Side-chain substitutions in a minibinder against a Bacteroidota DNA alkylation repair protein

The binder covers a mostly helical surface of a DNA alkylation repair protein from Bacteroidota, where exposed aromatic side chains lie among charged residues and short loops. The binder has 63 residues and forms two helices joined by a loop. All structures and outcomes described here are computational predictions, untested by experiment.

Target sequence: MEAKHLICEALKDSGNLVHRIQMEQYLRNQFAFLGVMSTRRKEILRQLKKRYLDTLNPQQKRKLVASLWAEEHREYQLFALDWMKKWNAQDYLETDIEFFEGLILQKPWWDTVDIFAPNLVGKYAKRFPKKMRAVLKRWENHRSYWLRRSCLIFQLRYRRETDLELLQHFVHSLAQEKEFFIQKAIGWSLREVSKWNPVWVQHVVLQEQLEGLARREALKYVQ

Starting binder sequence: MDEKFRRLNKLFKRLAELMDKIIEEARKSGGNSPEVVKLDEEIDEVMDEIERLYNELVDEDDR

Backbone model:
Amino acid sequence: MEAKHLICEALKDSGNLVHRIQMEQYLRNQFAFLGVMSTRRKEILRQLKKRYLDTLNPQQKRKLVASLWAEEHREYQLFALDWMKKWNAQDYLETDIEFFEGLILQKPWWDTVDIFAPNLVGKYAKRFPKKMRAVLKRWENHRSYWLRRSCLIFQLRYRRETDLELLQHFVHSLAQEKEFFIQKAIGWSLREVSKWNPVWVQHVVLQEQLEGLARREALKYVQ
Amino acid sequence: MDEKFRRLNKLFKRLAELMDKIIEEARKSGGNSPEVVKLDEEIDEVMDEIERLYNELVDEDDR
Repeated sequence: MEAKHLICEALKDSGNLVHRIQMEQYLRNQFAFLGVMSTRRKEILRQLKKRYLDTLNPQQKRKLVASLWAEEHREYQLFALDWMKKWNAQDYLETDIEFFEGLILQKPWWDTVDIFAPNLVGKYAKRFPKKMRAVLKRWENHRSYWLRRSCLIFQLRYRRETDLELLQHFVHSLAQEKEFFIQKAIGWSLREVSKWNPVWVQHVVLQEQLEGLARREALKYVQ
Repeated sequence: MDEKFRRLNKLFKRLAELMDKIIEEARKSGGNSPEVVKLDEEIDEVMDEIERLYNELVDEDDR
């Protein structure tokens, strides 16, 4: 596959030992890195996209993403995410949410999930709202806290289009979880709303009796 | 330059240690505990210092 070969070659050629060590330490040595900074990774995407990626049909695109996701080094997953962020939501397939779910659950950590959920899941939810509502009911109770976290953060980029009732539902449903990444996601999602609707956030913190991490984070910019 | 990279590596290692601690403590005592909040404050301080040193390295590189 010519496109995959070109991506692999460009990423390997751009690796840096010092950056590799820093990136691996930052993610608690869970993932191997080549040491490619995000600016260089995005430049490689710009260089390859029109000639080698835009020419792929929908099935070929998803096959290539899956192949990149299977690669050992983290930059391959991050490159795939940078690329998928450029996909038009009108070209999304209704079945793409199952594909996204599979990728989220494969090698999950905050570096990929926090890009995936607000950018890709968020666009999907606007394109297929009825399907996504059914999916969110399942994710809310899923054994993976990365899918539960995604319920909280998929609306992060919606600003005033955020469905506040839906967000509060997930805050209520997940408020008692002891998982650090859930408590921080509660706080983070509320903090983003507080940038334009701080009064509502203050009410939610009181109504849901949020304390500790979630409260601290939600009210970070609220006086 | 080499000293700033060494400091960054130590800060990344410290951040990883704090993340392990806060994840474990949250599972034991919940997100409400004073211990978890104190760890979160410490994480914020480390993240701020990482950002400050990173910005200094970018400036020194004069790009």

Each round is compared with the reference, the best design up to that point. Substitutions always refer to the binder.

Round 1 concerns Y54M, in the second helix, and predicted binding holds. Tyrosine rests against target M37, whereas methionine only grazes it, suggesting that this contact contributes little. The starting design remains the reference.

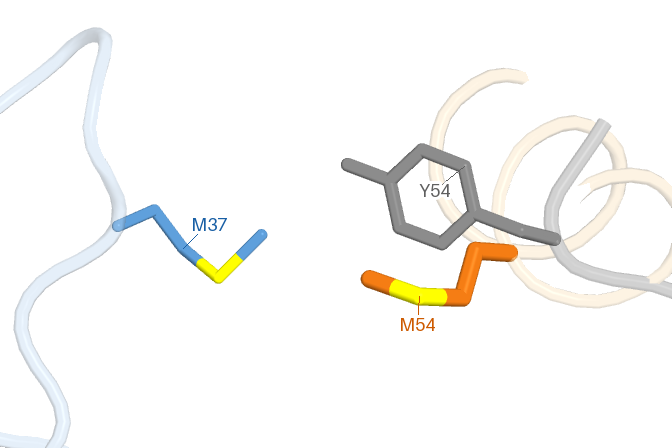
Y54M beside target M37, with the old side chain in gray, the new one in orange and the target in blue. In every panel, a dashed line is a polar contact in that particular model; the text counts only contacts that most of the models share.

In round 2, A26S in the first helix is predicted to be favorable for binding. Serine keeps alanine's contact with target F180 and adds hydrogen bonds to the backbone of target K178 and F180. Its hydroxyl probably supplies a polar partner while taking up little extra room. A26S enters the reference.

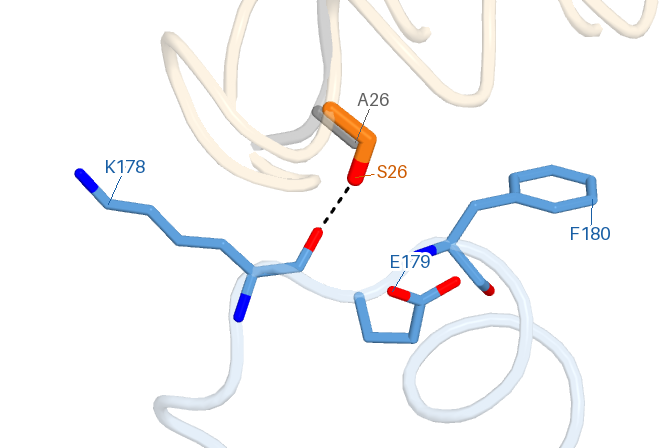
A26S with target K178, E179 and F180.

Round 3 evaluates M19I, in the first helix, and the computed verdict is a loss. Methionine lies against target F180 and F181, while isoleucine makes no lasting contact. The shorter, branched side chain seems unable to reach these rings. M19 is retained.

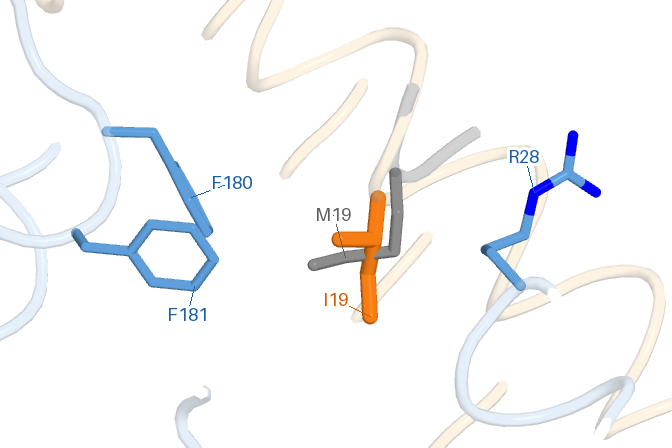
M19I with target R28, F180 and F181.

After M19L and D40E in round 4, the modelled interface is plausibly much less stable. In the reference, M19 meets the target's phenylalanine pair, and D40 in the second helix forms salt bridges with target K184 and R216. The variant has no reliable placement on the target. Leucine may lack reach or glutamate may be too long, but their effects cannot be separated. Both are discarded.

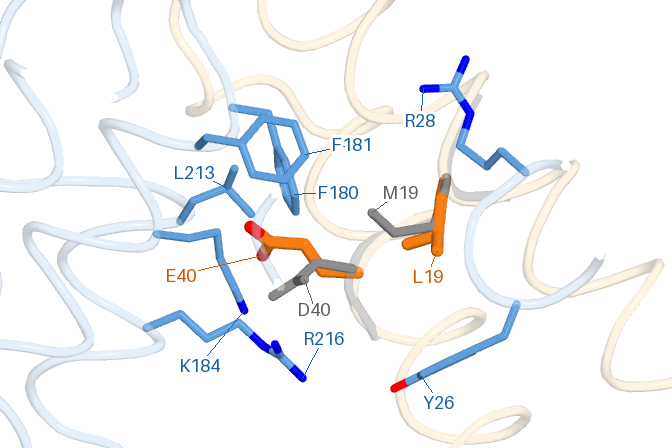
M19L and D40E, overlaid on the reference pose, with target Y26, R28, F180, F181, K184, L213 and R216.

Relative to the reference, R27E and K28R in round 5 make the predicted interaction far weaker, leaving the binding mode uncertain. Near the end of the first helix, binder R27 forms a salt bridge with target E179, while binder K28 only brushes target K178. Charge reversal at 27 is the likelier cause, since it would oppose two carboxylates, although this pair does not isolate it. Neither is kept.

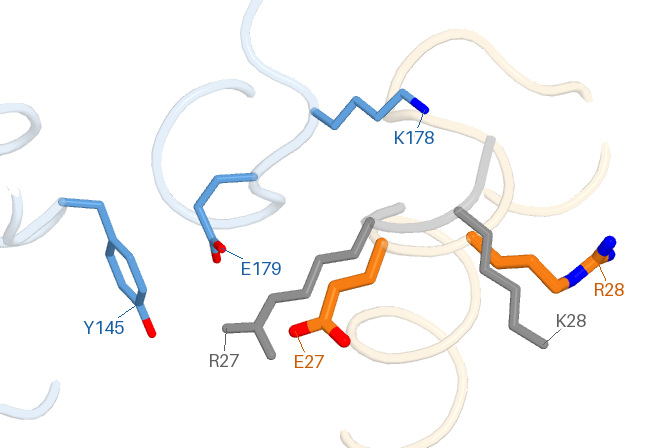
R27E and K28R with target Y145, K178 and E179.

Round 6 concerns S26N, and predicted binding worsens sharply. Serine hydrogen bonds to the backbone of target K178 and F180, but with asparagine no dependable complex emerges. Since alanine and serine both fit, the larger amide probably exceeds the available space. Serine stays.

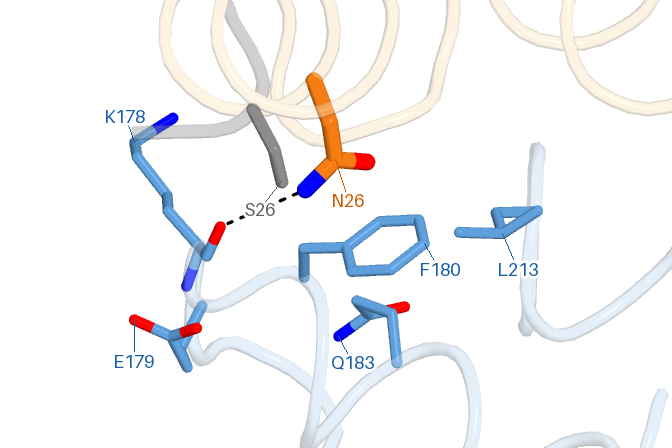
S26N with target K178, E179, F180, Q183 and L213.

In round 7, F12E in the first helix is predicted to be highly unfavorable for binding. Phenylalanine lies against target Q22 and Y26, and the glutamate variant cannot be placed with confidence. A charge is presumably a poor replacement for nonpolar surface beside the tyrosine ring. The reference is unchanged.

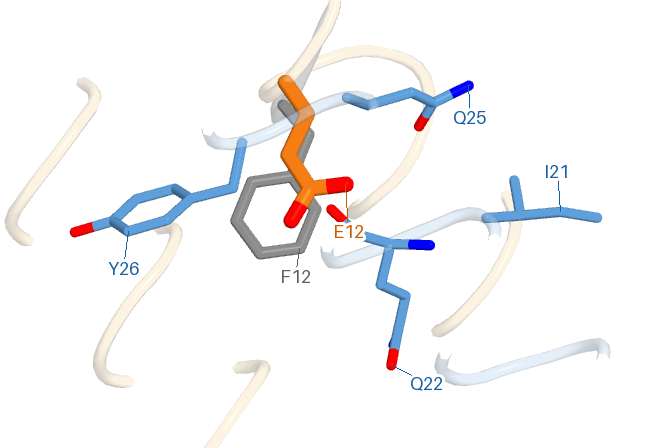
F12E with target I21, Q22, Q25 and Y26.

Round 8 evaluates I23L in the first helix and E41G in the second, and the computed verdict is a large loss. Leucine still meets target F180 and F181 but trades W109 for R28, and glycine nearly abandons the contact with target R216. Binder M19 also leaves target F181, the salt bridge from R27 breaks, and N32 loses its hydrogen bond to target E211. Altered packing or glycine's low helix propensity could be responsible. Both substitutions are dropped.

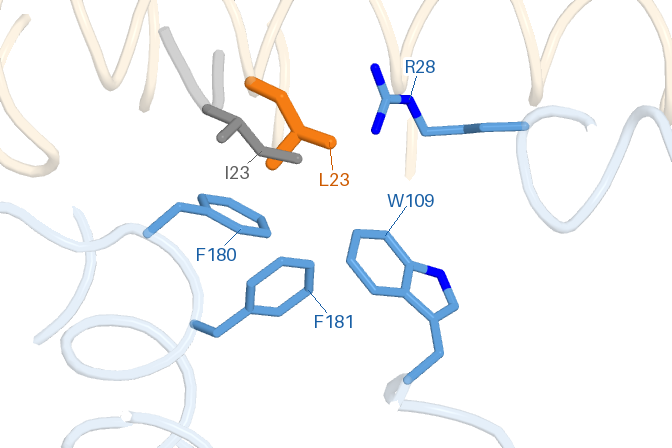
I23L with target R28, W109, F180 and F181.

After I22V in round 9, the modelled interface is plausibly more stable. Valine, in the first helix, touches target F180 just as isoleucine does. Elsewhere, binder E41 gains a salt bridge to target R216, while binder I23 loses target F180 and binder D44 loses its bridge to target K220. These mixed changes do not clearly explain the gain. I22V is carried forward.

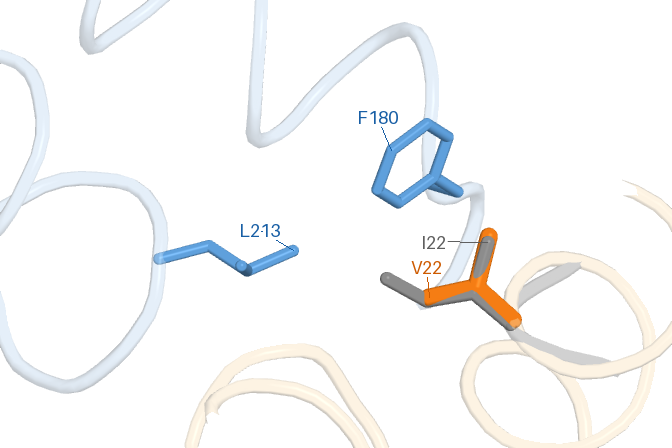
I22V with target F180 and L213.

Relative to the reference, V58A in round 10 makes the predicted interaction neither stronger nor weaker. Neither side chain, late in the second helix, touches the target persistently, which fits the outcome. Binder Y54 exchanges its contact with target M37 for a hydrogen bond to target Q22. Valine is retained.

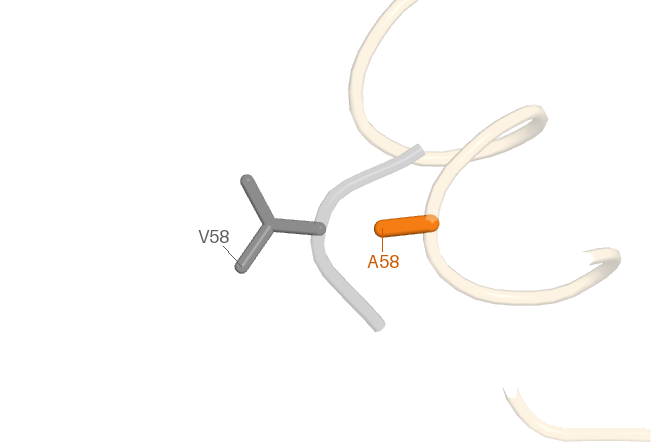
V58A, with no target residue close enough to be drawn.

Round 11 concerns N32L, in the binder's loop, and predicted binding worsens markedly. Asparagine touches and hydrogen bonds to target E211, whereas leucine cannot form that bond and only skims target G212. Binder V37 gains contacts with target L213 and R216, but binder D44 loses its bridge to R216. The loop appears to need its polar anchor, and N32 stays.

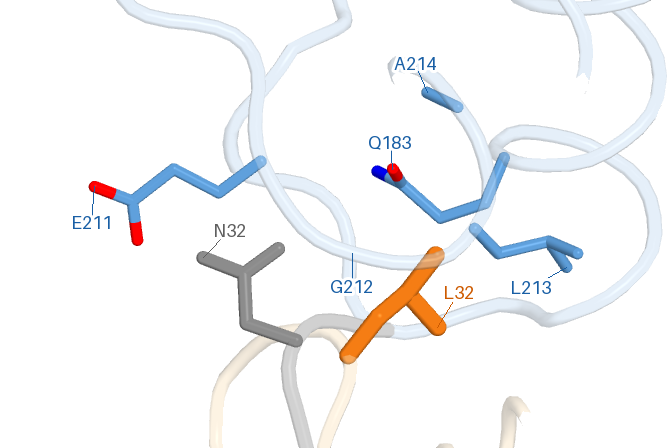
N32L with target Q183, E211, G212, L213 and A214.

In round 12, R27V is predicted to be strongly unfavorable for binding. Arginine lies along target E179 and pairs with its charge, while the valine variant has no well-defined bound position. Because valine adds no repelling charge, losing the long, basic side chain seems damaging in itself. R27 is kept.

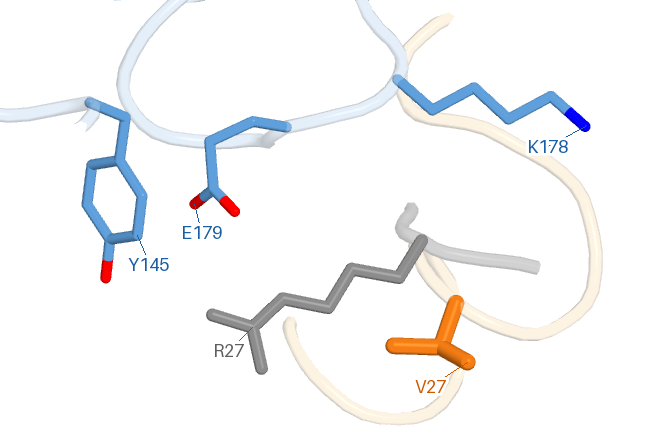
R27V with target Y145, K178 and E179.

Round 13 evaluates E41R, and the computed verdict is neutral. The salt bridge to target R216 gives way to two neighboring positive charges. The contacts do not explain this tolerance, but the bridge appears dispensable. The reference keeps E41.

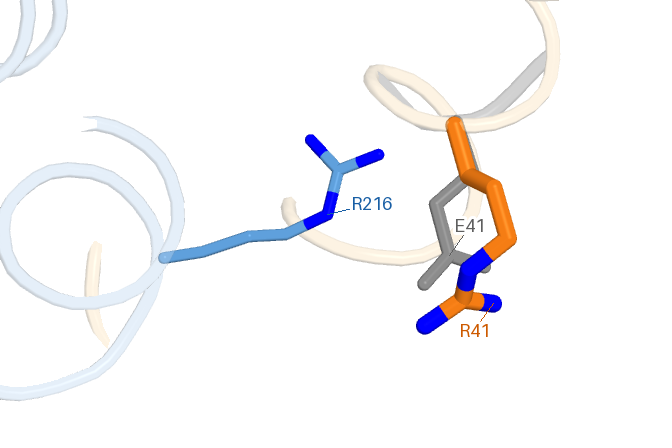
E41R with target R216.

After F5N and F12L in round 14, the modelled interface is plausibly more stable. Early in the first helix, asparagine exchanges phenylalanine's contact with target V18 for a hydrogen bond to target Q22. Leucine keeps target Q22 and Y26 and also reaches Q25, so position 12 appears to need nonpolar surface rather than a ring. Binder L8 now meets target Q22, and binder V58 meets target M37. Both substitutions are adopted, with their individual contributions unresolved.

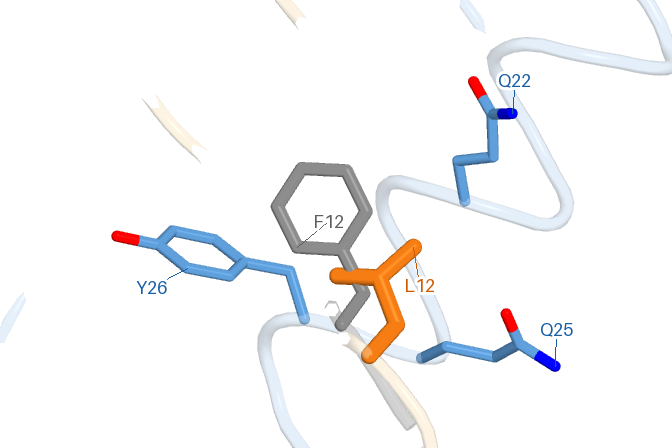
F12L with target Q22, Q25 and Y26.

Relative to the reference, D40S and Y54W in round 15 make the predicted interaction stronger. Serine keeps target F180 and L213, replaces the salt bridge to target K184 with a hydrogen bond, and removes a negative charge near target E217. Where tyrosine touches only target M37, tryptophan also covers Q22, M23 and Y26 and hydrogen bonds to Q22. Binder M47 gains contact with target W110. Reduced repulsion and broader packing may both help, but neither is isolated. Both substitutions join the reference.

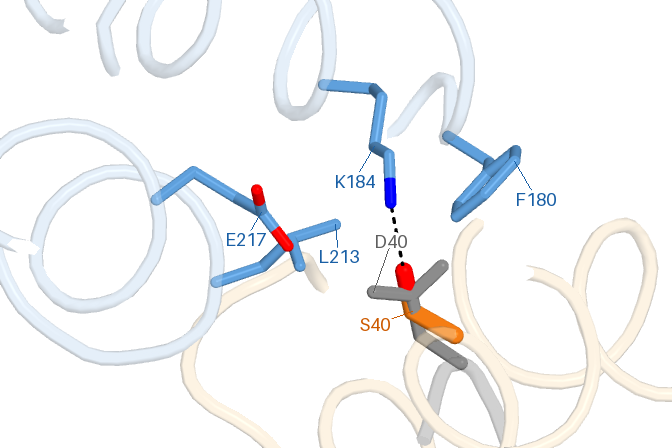
D40S with target F180, K184, L213 and E217.

Round 16 concerns L15N, in the first helix, and predicted binding holds. Leucine rests on target Y26, which asparagine scarcely reaches. Other binder residues, including L12 and W54, may cover this ring sufficiently. Leucine is retained.

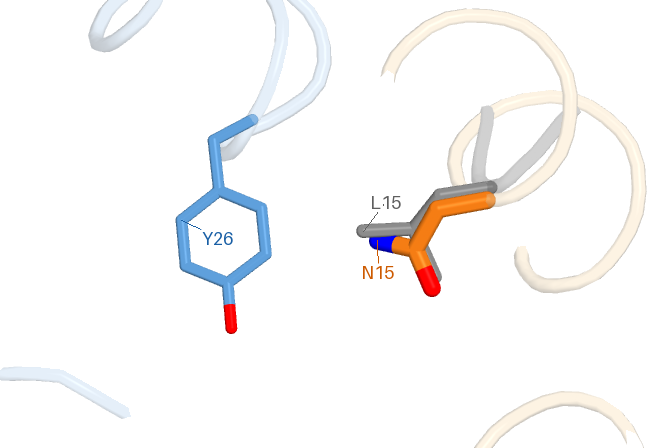
L15N with target Y26.

The best design overall is the reference from round 15, carrying F5N, F12L, I22V, A26S, D40S and Y54W. Its interface is modelled with confidence, and it is predicted to bind far better than the starting design.

Final binder sequence: MDEKNRRLNKLLKRLAELMDKVIEESRKSGGNSPEVVKLSEEIDEVMDEIERLWNELVDEDDR

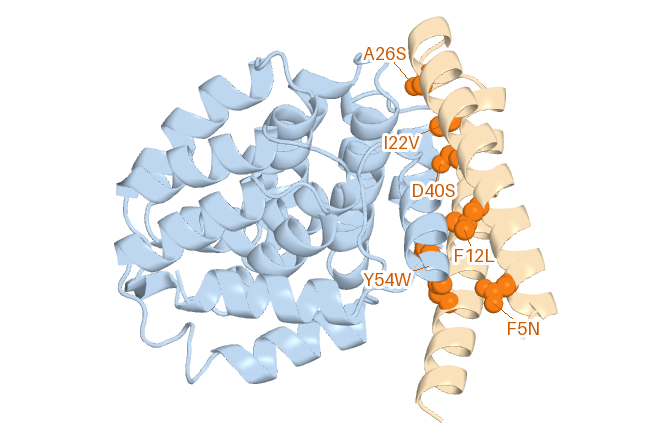
The whole final complex, with the target in pale blue, the binder in pale orange and side chains that differ from the start as orange spheres.

The predictions favor a binder that covers both aromatic patches of this target. Around target F180 and F181, they favor a long, flexible methionine at binder position 19, valine at 22 and a small hydroxyl at 26 to meet the target backbone, with isoleucine retained at 23. Around target Q22 and Y26, they favor a nonpolar residue at binder position 12. Leucine there is favored together with asparagine at 5, as is a broad tryptophan at 54 together with a neutral serine at 40, near target K184 and E217. The main polar anchors appear to be binder R27, paired with target E179, and binder N32, bonded to target E211.

Binder positions 15, 41 and 58 tolerate the single substitutions tried. The predictions argue against isoleucine at 19, a larger side chain at 26, a negative charge at 12, loss of the arginine at 27 and a nonpolar replacement at 32.